Side-chain choices for a nanobody against Fusobacterium HPr

How can one binder cover an exposed greasy patch while satisfying the polar groups beside it? This site on HPr, a PTS family phosphocarrier protein from Fusobacterium, sets hydrophobic helical side chains next to strands and loops that offer hydrogen bonds and negative charges. All structures and binding outcomes here are computed, not measured.

Target sequence: MKSVKVHIKNKKGLHARPSSLFVQLVTKYDSDISVKSEDETVNGKSIMGLMLLAAEEGRELELIADGPDEDAMLKELVDLIEVKKFNEE

Starting nanobody: QVQLVETGGGLVQPGGSLRLSCTASGFTFSSYPMNWVRQAPGKGLEWLSGINGDGSYIYYVDSVKGRFTISRDNAKNTLYLQMNSLQPDDTAVYFCARDNFKGVKSKRGIDYWGQGTQVTVSS

The predicted pose of the binder on its target:
């Protein structure tokens, strides 16, 4: 089990398109993924869960992964979120 | 036993419309968010739209926004997808899916699927 903290970098935050990209990424892996924002924790493989966090630009998220490929999944998630900014501005 | 049964698929011409229905049984339908997910031939799964239990919160992905409308009737245990302005690249199997949004330590964001209904958009 590993966790990392990331910050939302795209201006529109965690709306439907970023949430679907997140879920498409993590669905390729066997590990569990939970996403925590403030006091809410949701299933990271659920688009509805991610959107209900209502995470805006600058919001810190904790990504909590547990499984055989947790390191690879987290590395790709950090890249998607902080480097690629969900492929949007 | 949880069951999700999709109906309403078929063959339509480009620009046409279809309305999909999904009848749910074996669980308290109003307690669960629901999704429509599709899989085009040779492609991965694409989440299209979701709606929370009481219908107060809805999402659409950009590719269908403005063309598709999700709704639910909790008295009839039925989820709907109205699809307008259909294009050939909307051709896929469409699945009704029960959302597992609070499933901490779950390996799946969707815990139950229907068998799917085929939508084919062709001249």
């Amino acid at each position: 089990m590993k966790s990392v903290k990331v910050h939302i970098k795209n201006k529109k935050g965690l709306h439907a398109r970023p949430s679907s990209l997140f879920v498409q990424l993590v669905t390729k892996y066997d590990s569990d993924i939970s996403v925590k924002s403030e006091d809410e924790t949701v299933n990271g493989k659920s688009i509805m869960g991610l959107m209900l966090l209502a995470a805006e630009e600058g919001r810190e998220l904790e990504l909590i992964a547990d499984g055989p490929d947790e390191d690879a999944m987290l590395k790709e998630l950090v890249d998607l979120i902080e480097v690629k900014k969900f492929n949007e501005e | 036993q949880v069951q999700l049964v999709e109906t309403g698929g078929g063959l339509v011409q480009p620009g046409g419309s279809l309305r999909l229905s999904c009848t749910a049984s074996g669980f308290t339908f109003s307690s669960y968010p629901m999704n429509w997910v599709r899989q085009a031939p040779g492609k991965g799964l694409e989440w299209l739209s979701g709606i929370n239990g009481d219908g107060s919160y809805i999402y659409y992905v950009d590719s269908v926004k403005g063309r598709f409308t999700i709704s639910r009737d909790n008295a009839k245990n039925t989820l709907y997808l109205q699809m307008n302005s259909l294009q050939p690249d909307d051709t896929a199997v469409y699945f009704c899916a029960r959302d597992n949004f609070k499933g901490v330590k779950s390996k799946r964001g969707i815990d139950y699927w229907g068998q799917g209904t085929q939508v084919t958009v062709s001249s």

Numbering is sequential along each chain, not by an antibody scheme. Each round edits the current lead, the best nanobody so far, and is judged against it. Edits carry forward only where stated.

Binder Pro33 in CDR1 rests against target Met48, which Asn52 in CDR2 only grazes. What happens to affinity when P33Y+N52I is introduced? Predicted affinity falls. No reliable binding pose emerges, so contacts cannot explain the loss, and neither edit can be blamed alone.

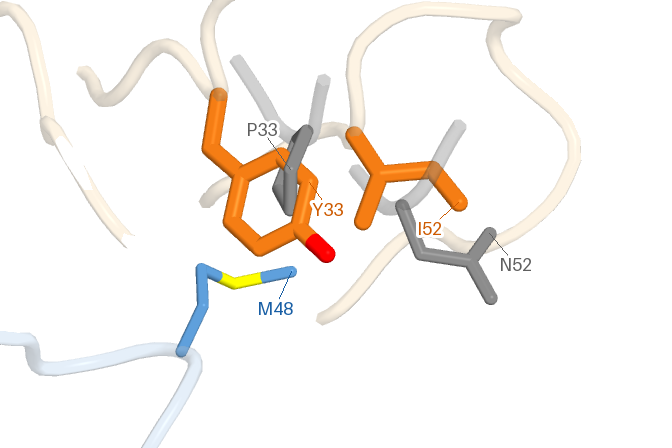
P33Y+N52I near target Met48, with old side chains gray, new ones orange and target residues blue. Here and below, any dashes link polar atoms that lie close in one sampled model; a bond that most other predictions lack is treated as absent in the text.

Binder Asn52 thus still sits at the fringe of target Met48. Which better describes the N52T variant, a stronger binder than the current lead or a weaker one? A far stronger one, by prediction, and it becomes the current lead. Thr52 packs against target Leu52, and binder Trp47 gains target Met51, although contacts from Tyr59 to target Ile47 and from the Lys107 backbone to target Asp32 disappear. Threonine's compact, methyl-bearing side chain probably suits the hydrophobic patch better than an amide.

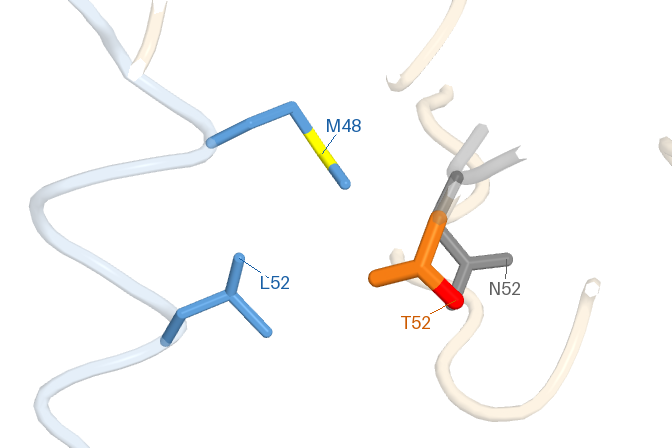
N52T beside target Met48 and Leu52.

Binder Asn35 lightly brushes target Ile47 and Met48. Is the N35W variant a weaker or stronger partner? Weaker, the prediction suggests. Trp35 packs against both, and binder Tyr59 reaches target Ala16, but Trp47 loses target Ile47 and Met51 while Tyr59 loses target Met48. The bulky indole seems to displace useful neighbours.

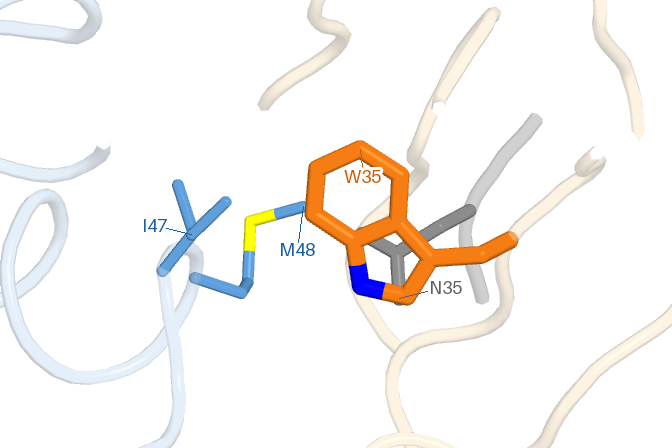
N35W with target Ile47 and Met48.

Binder Tyr57 lies against target Leu52, while Val104 in CDR3 has no lasting contact. Would Y57K+V104I tighten or loosen the grip? Tighten it, as modelled, and both edits join Thr52 in the current lead. Lys57 still covers target Leu52, while Ile104 packs against target Thr41 and Val42 and forms a backbone hydrogen bond to target Ser34. Isoleucine's longer reach may help, though this round does not separate the edits.

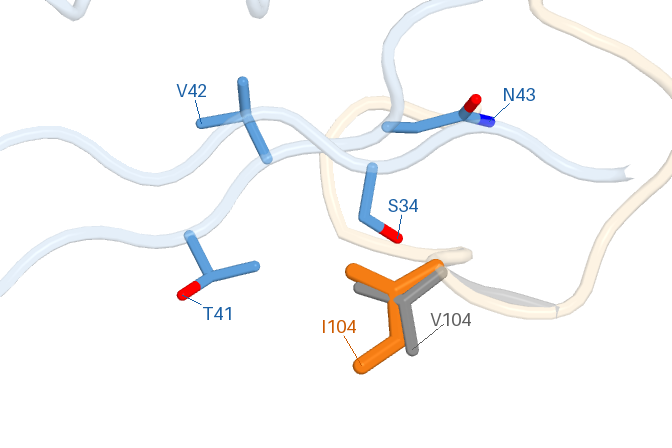
V104I among target Ser34, Thr41, Val42 and Asn43.

Binder Asp99 hydrogen-bonds to target Ser46 and touches target Met48, and Lys102 forms a salt bridge with target Glu40. Would you expect D99E+K102R to destabilise the complex? Yes, it is predicted to be greatly destabilised. Glu99 keeps its partners and adds hydrogen bonds to the target backbone at Ile47 and Met48, and binder Gly109 bonds to target Lys45. However, Arg102 loses the salt bridge and Ile104 leaves target Val42. Preserving charge apparently does not preserve fit.

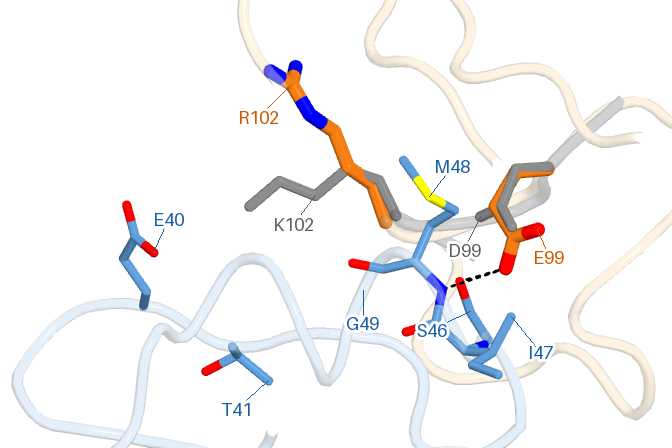
D99E+K102R near target Glu40, Ser46, Ile47 and Met48.

Binder Gly103 bonds through its backbone to target Asn43, and Ile104 engages target Ser34, Thr41 and Val42. What does G103Y+I104V do to affinity? Computed affinity drops. Tyr103 keeps the backbone bond, but its ring adds no contact, and Val104 merely leans on target Ser34. Lost strand contacts may outweigh a new backbone bond between binder Gly109 and target Lys45.

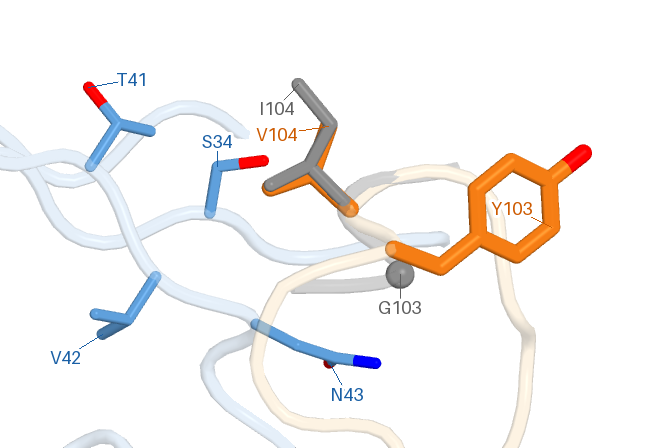
G103Y+I104V beside target Ser34, Thr41, Val42 and Asn43.

Binder Phe101 pairs backbones with target Asn43 and packs against target Leu52. Lys107 bonds to the backbone of target Asp30 and forms a salt bridge with target Asp32. Is F101L+K107S a stronger binder than the current lead, or a weaker one? Neither, as its predicted binding is about equal, and the lead stands. Leu101 keeps the backbone pairing and shifts onto target Met48 and Gly49, while Ser107 makes a backbone hydrogen bond to target Lys45. Gains may offset losses.

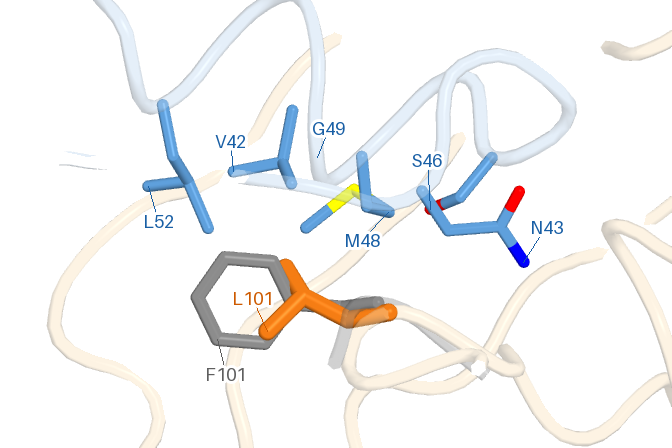
F101L with target Asn43, Met48, Gly49 and Leu52.

Binder Tyr59 spans target Met48, Met51 and Leu52, sharing that leucine with binder Phe101. Does Y59I+F101N make a weaker or stronger partner? Weaker, it appears from the model. Ile59 retains the methionines and Asn101 the backbone bond to target Asn43, but neither reaches target Leu52. Binder Trp47 also moves from target Met51 to Met48. Thinner coverage of the leucine is a plausible cause.

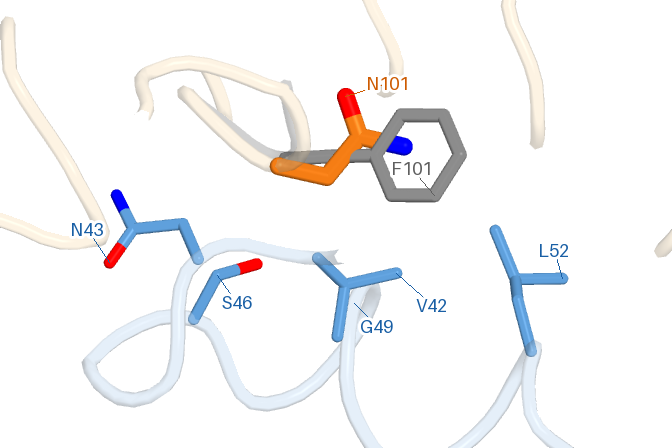
F101N near target Asn43, Gly49 and Leu52.

Binder Thr52 meets target Leu52, and Asp99 engages target Ser46 and Met48. Would T52M+D99F tighten or loosen the grip? It is predicted to loosen it greatly. The variant cannot be placed on the target with confidence. Both side chains grow, and phenylalanine cannot replace aspartate's hydrogen bond, so either edit could be responsible.

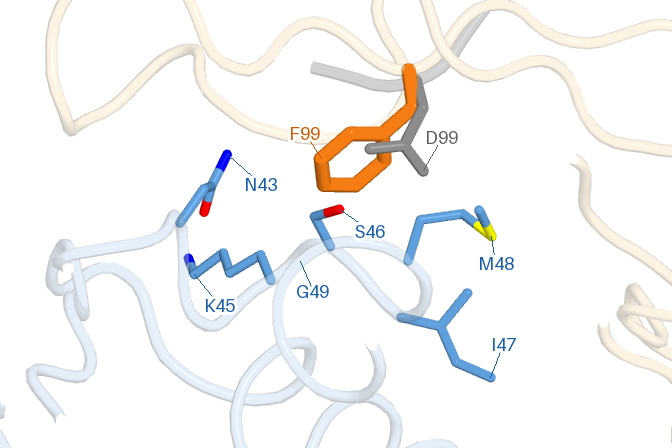
D99F laid onto the earlier design's pose, near target Asn43, Ser46 and Met48.

Binder Ile104 lies across target Thr41 and Val42, with a backbone bond to target Ser34. Would you expect I104A to destabilise the complex? Yes, modelled stability declines. Ala104 only skims target Asp32 and Ser34. This single edit suggests that a sizeable hydrophobic side chain helps seat CDR3 on the strands.

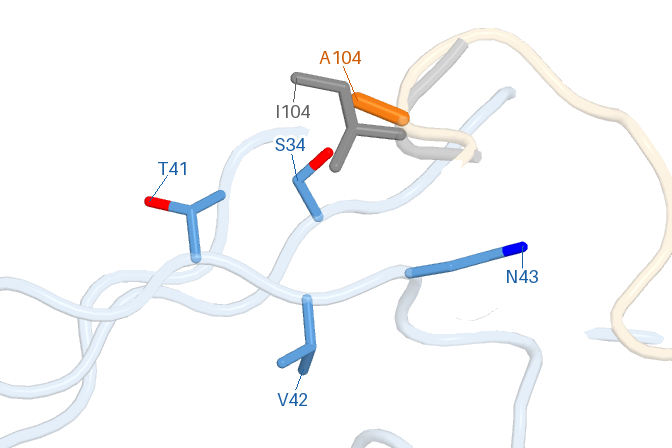
I104A beside target Ser34, Thr41, Val42 and Asn43.

Binder Gly50 has only marginal contact with target Met48. What happens to affinity with G50P? Predicted affinity falls sharply, and no dependable pose is found. Proline adds bulk, restricts the backbone and removes an amide hydrogen, any of which might disturb the base of CDR2.

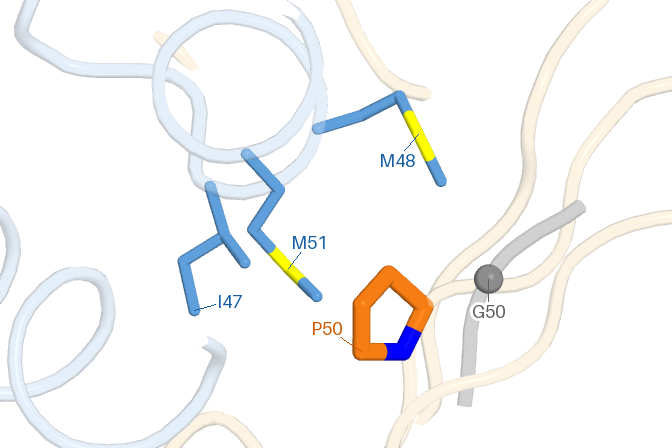
G50P near target Ile47, Met48 and Met51.

The ring of binder Tyr59 covers target Met48, Met51 and Leu52. Which better describes Y59W, a stronger binder or a weaker one? A much weaker one, by prediction. Trp59 touches the same residues, but binder Thr52 loses target Leu52. The larger ring may crowd the patch at its neighbour's expense.

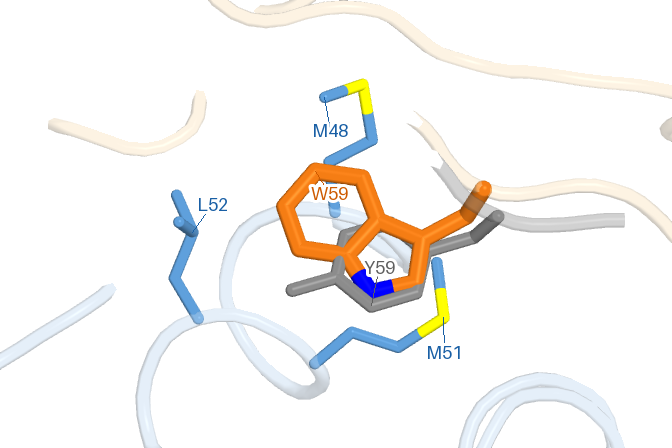
Y59W with target Met48, Met51 and Leu52.

Binder Arg108 makes a backbone hydrogen bond to target Asn43. Is R108G a weaker or stronger partner? Weaker, according to the computation. Gly108 hardly contacts target Asn43 or Lys45. Although binder Gly109 pairs backbones with that lysine, Ile104 loses target Ser34 and Val42, and Lys107 loses target Asp30. Such scattered losses suggest that glycine lets CDR3 slip out of shape.

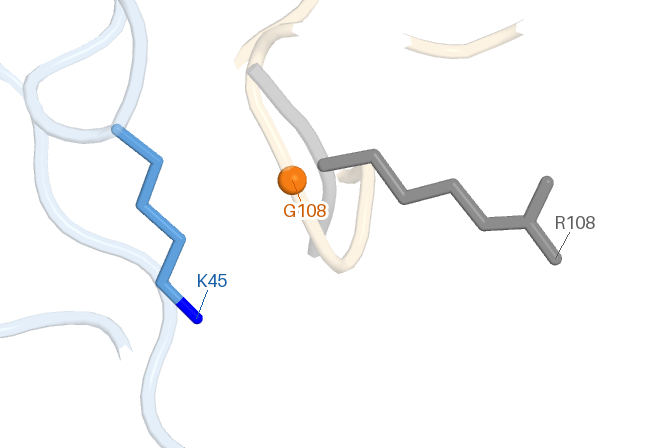
R108G beside target Lys45.

Binder Ile51 scarcely reaches target Met48. Would I51F tighten or loosen the grip? Loosen it, in the model. Phe51 has the same faint contact, so the interface does not explain the result. The ring may fit poorly within the nanobody itself.

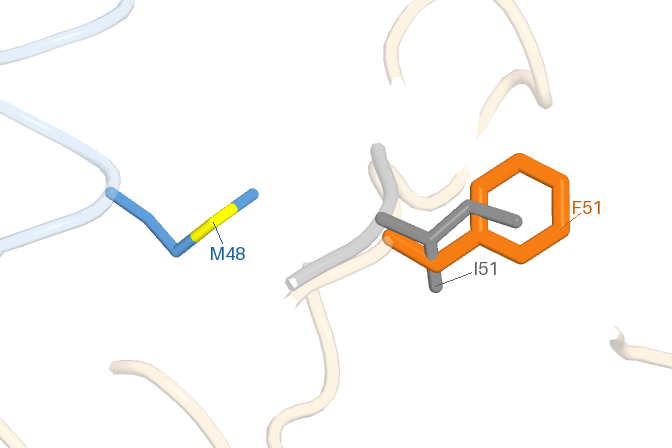
I51F near target Met48.

At the same binder position, on the edge of target Met48, would you expect I51V to destabilise the complex? No, predicted stability stays about the same, and the current lead keeps Ile51. Val51 also just grazes the methionine, and its similar branched shape probably preserves the local structure.

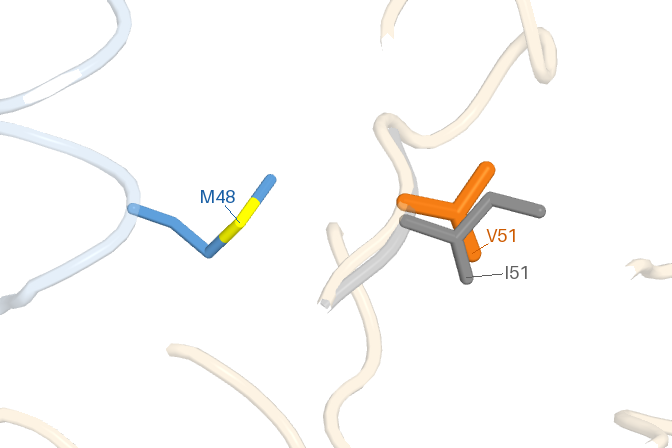
I51V near target Met48.

Binder Tyr59 sits on target Met48, Met51 and Leu52, while Lys105 brushes target Asp32. What happens to affinity with Y59V+K105Y? Computed affinity falls steeply. Val59 keeps the methionines but trades target Leu52 for Ala16, Tyr105 reaches target Met1, and binder Trp47 loses target Met51. Poorer packing on the helical patch may be the cause, though the edits are not tested separately.

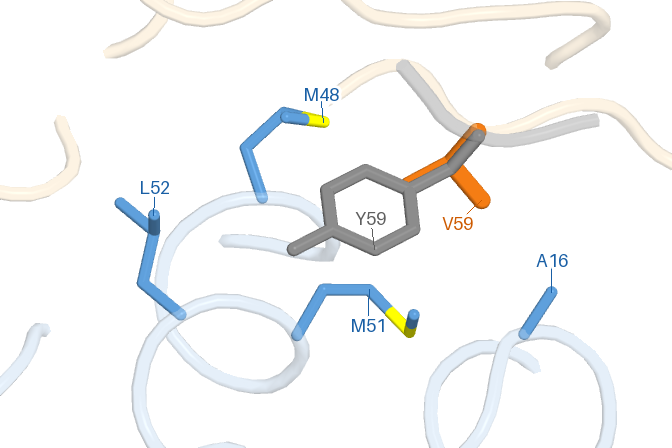
Y59V among target Ala16, Met48, Met51 and Leu52.

Binder Gly109 lies loosely against target Asn43, Lys45 and Ser46, and Tyr59 covers the helical patch. Is Y59L+G109D a stronger binder than the current lead, or a weaker one? It is predicted to be far weaker. Its pose is too uncertain to read contacts from. Losing the aromatic ring could matter, as could putting a charged side chain where there was none.

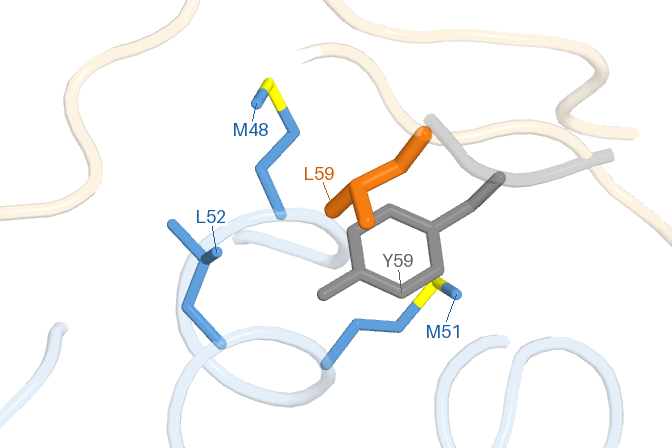
Y59L beside target Met48, Met51 and Leu52.

Binder Thr52 nestles against target Leu52. Is the T52E variant a weaker or stronger partner? Much weaker, the prediction indicates, with no trustworthy pose. A long, charged side chain probably pays heavily for shedding water beside hydrophobic residues.

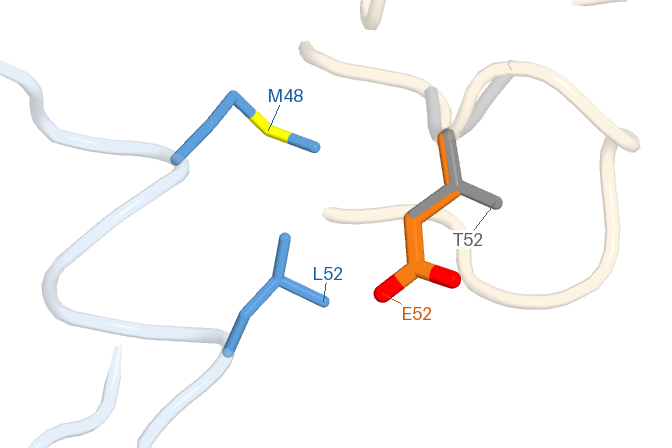
T52E laid onto the earlier design's pose, near target Met48 and Leu52.

The best design overall carries N52T+Y57K+V104I. It is predicted to bind far better than the start, and its interface is modelled with moderate confidence.

Final sequence: QVQLVETGGGLVQPGGSLRLSCTASGFTFSSYPMNWVRQAPGKGLEWLSGITGDGSKIYYVDSVKGRFTISRDNAKNTLYLQMNSLQPDDTAVYFCARDNFKGIKSKRGIDYWGQGTQVTVSS

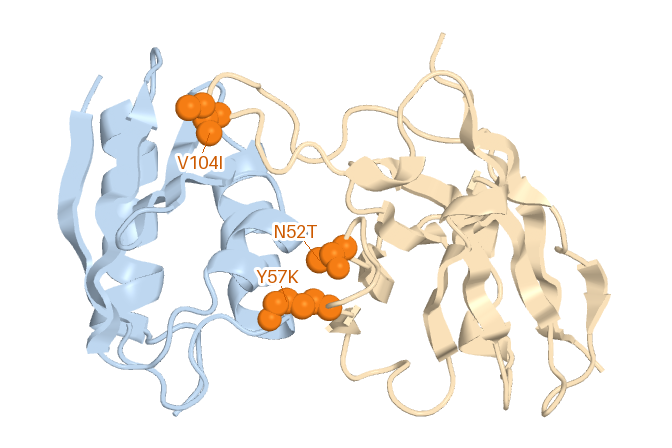
The whole final complex, with the target pale blue, the binder pale orange and the side chains changed by N52T+Y57K+V104I as orange spheres.

On the target's helical patch of Ile47, Met48, Met51 and Leu52, the predictions favor closely fitted packing. Compact binder Thr52 is the clearest gain, and tyrosine is preferred to tryptophan at position 59, where smaller replacements also fare worse, though only paired edits test them. Binder Pro33, Trp47, Lys57 and Phe101 complete the cover, and leucine may serve at 101.

On the polar side, they favor a CDR3 that keeps its backbone bonds to target Asn43, with Asp99 at target Ser46, Lys102 at target Glu40 and hydrophobic Ile104 across target Thr41 and Val42. The salt bridge from binder Lys107 to target Asp32 appears more negotiable. The binder changes to avoid are extra bulk at 35, 51 or 59, proline at 50, a long acidic side chain at 52, and trimming 104 to alanine or 108 to glycine.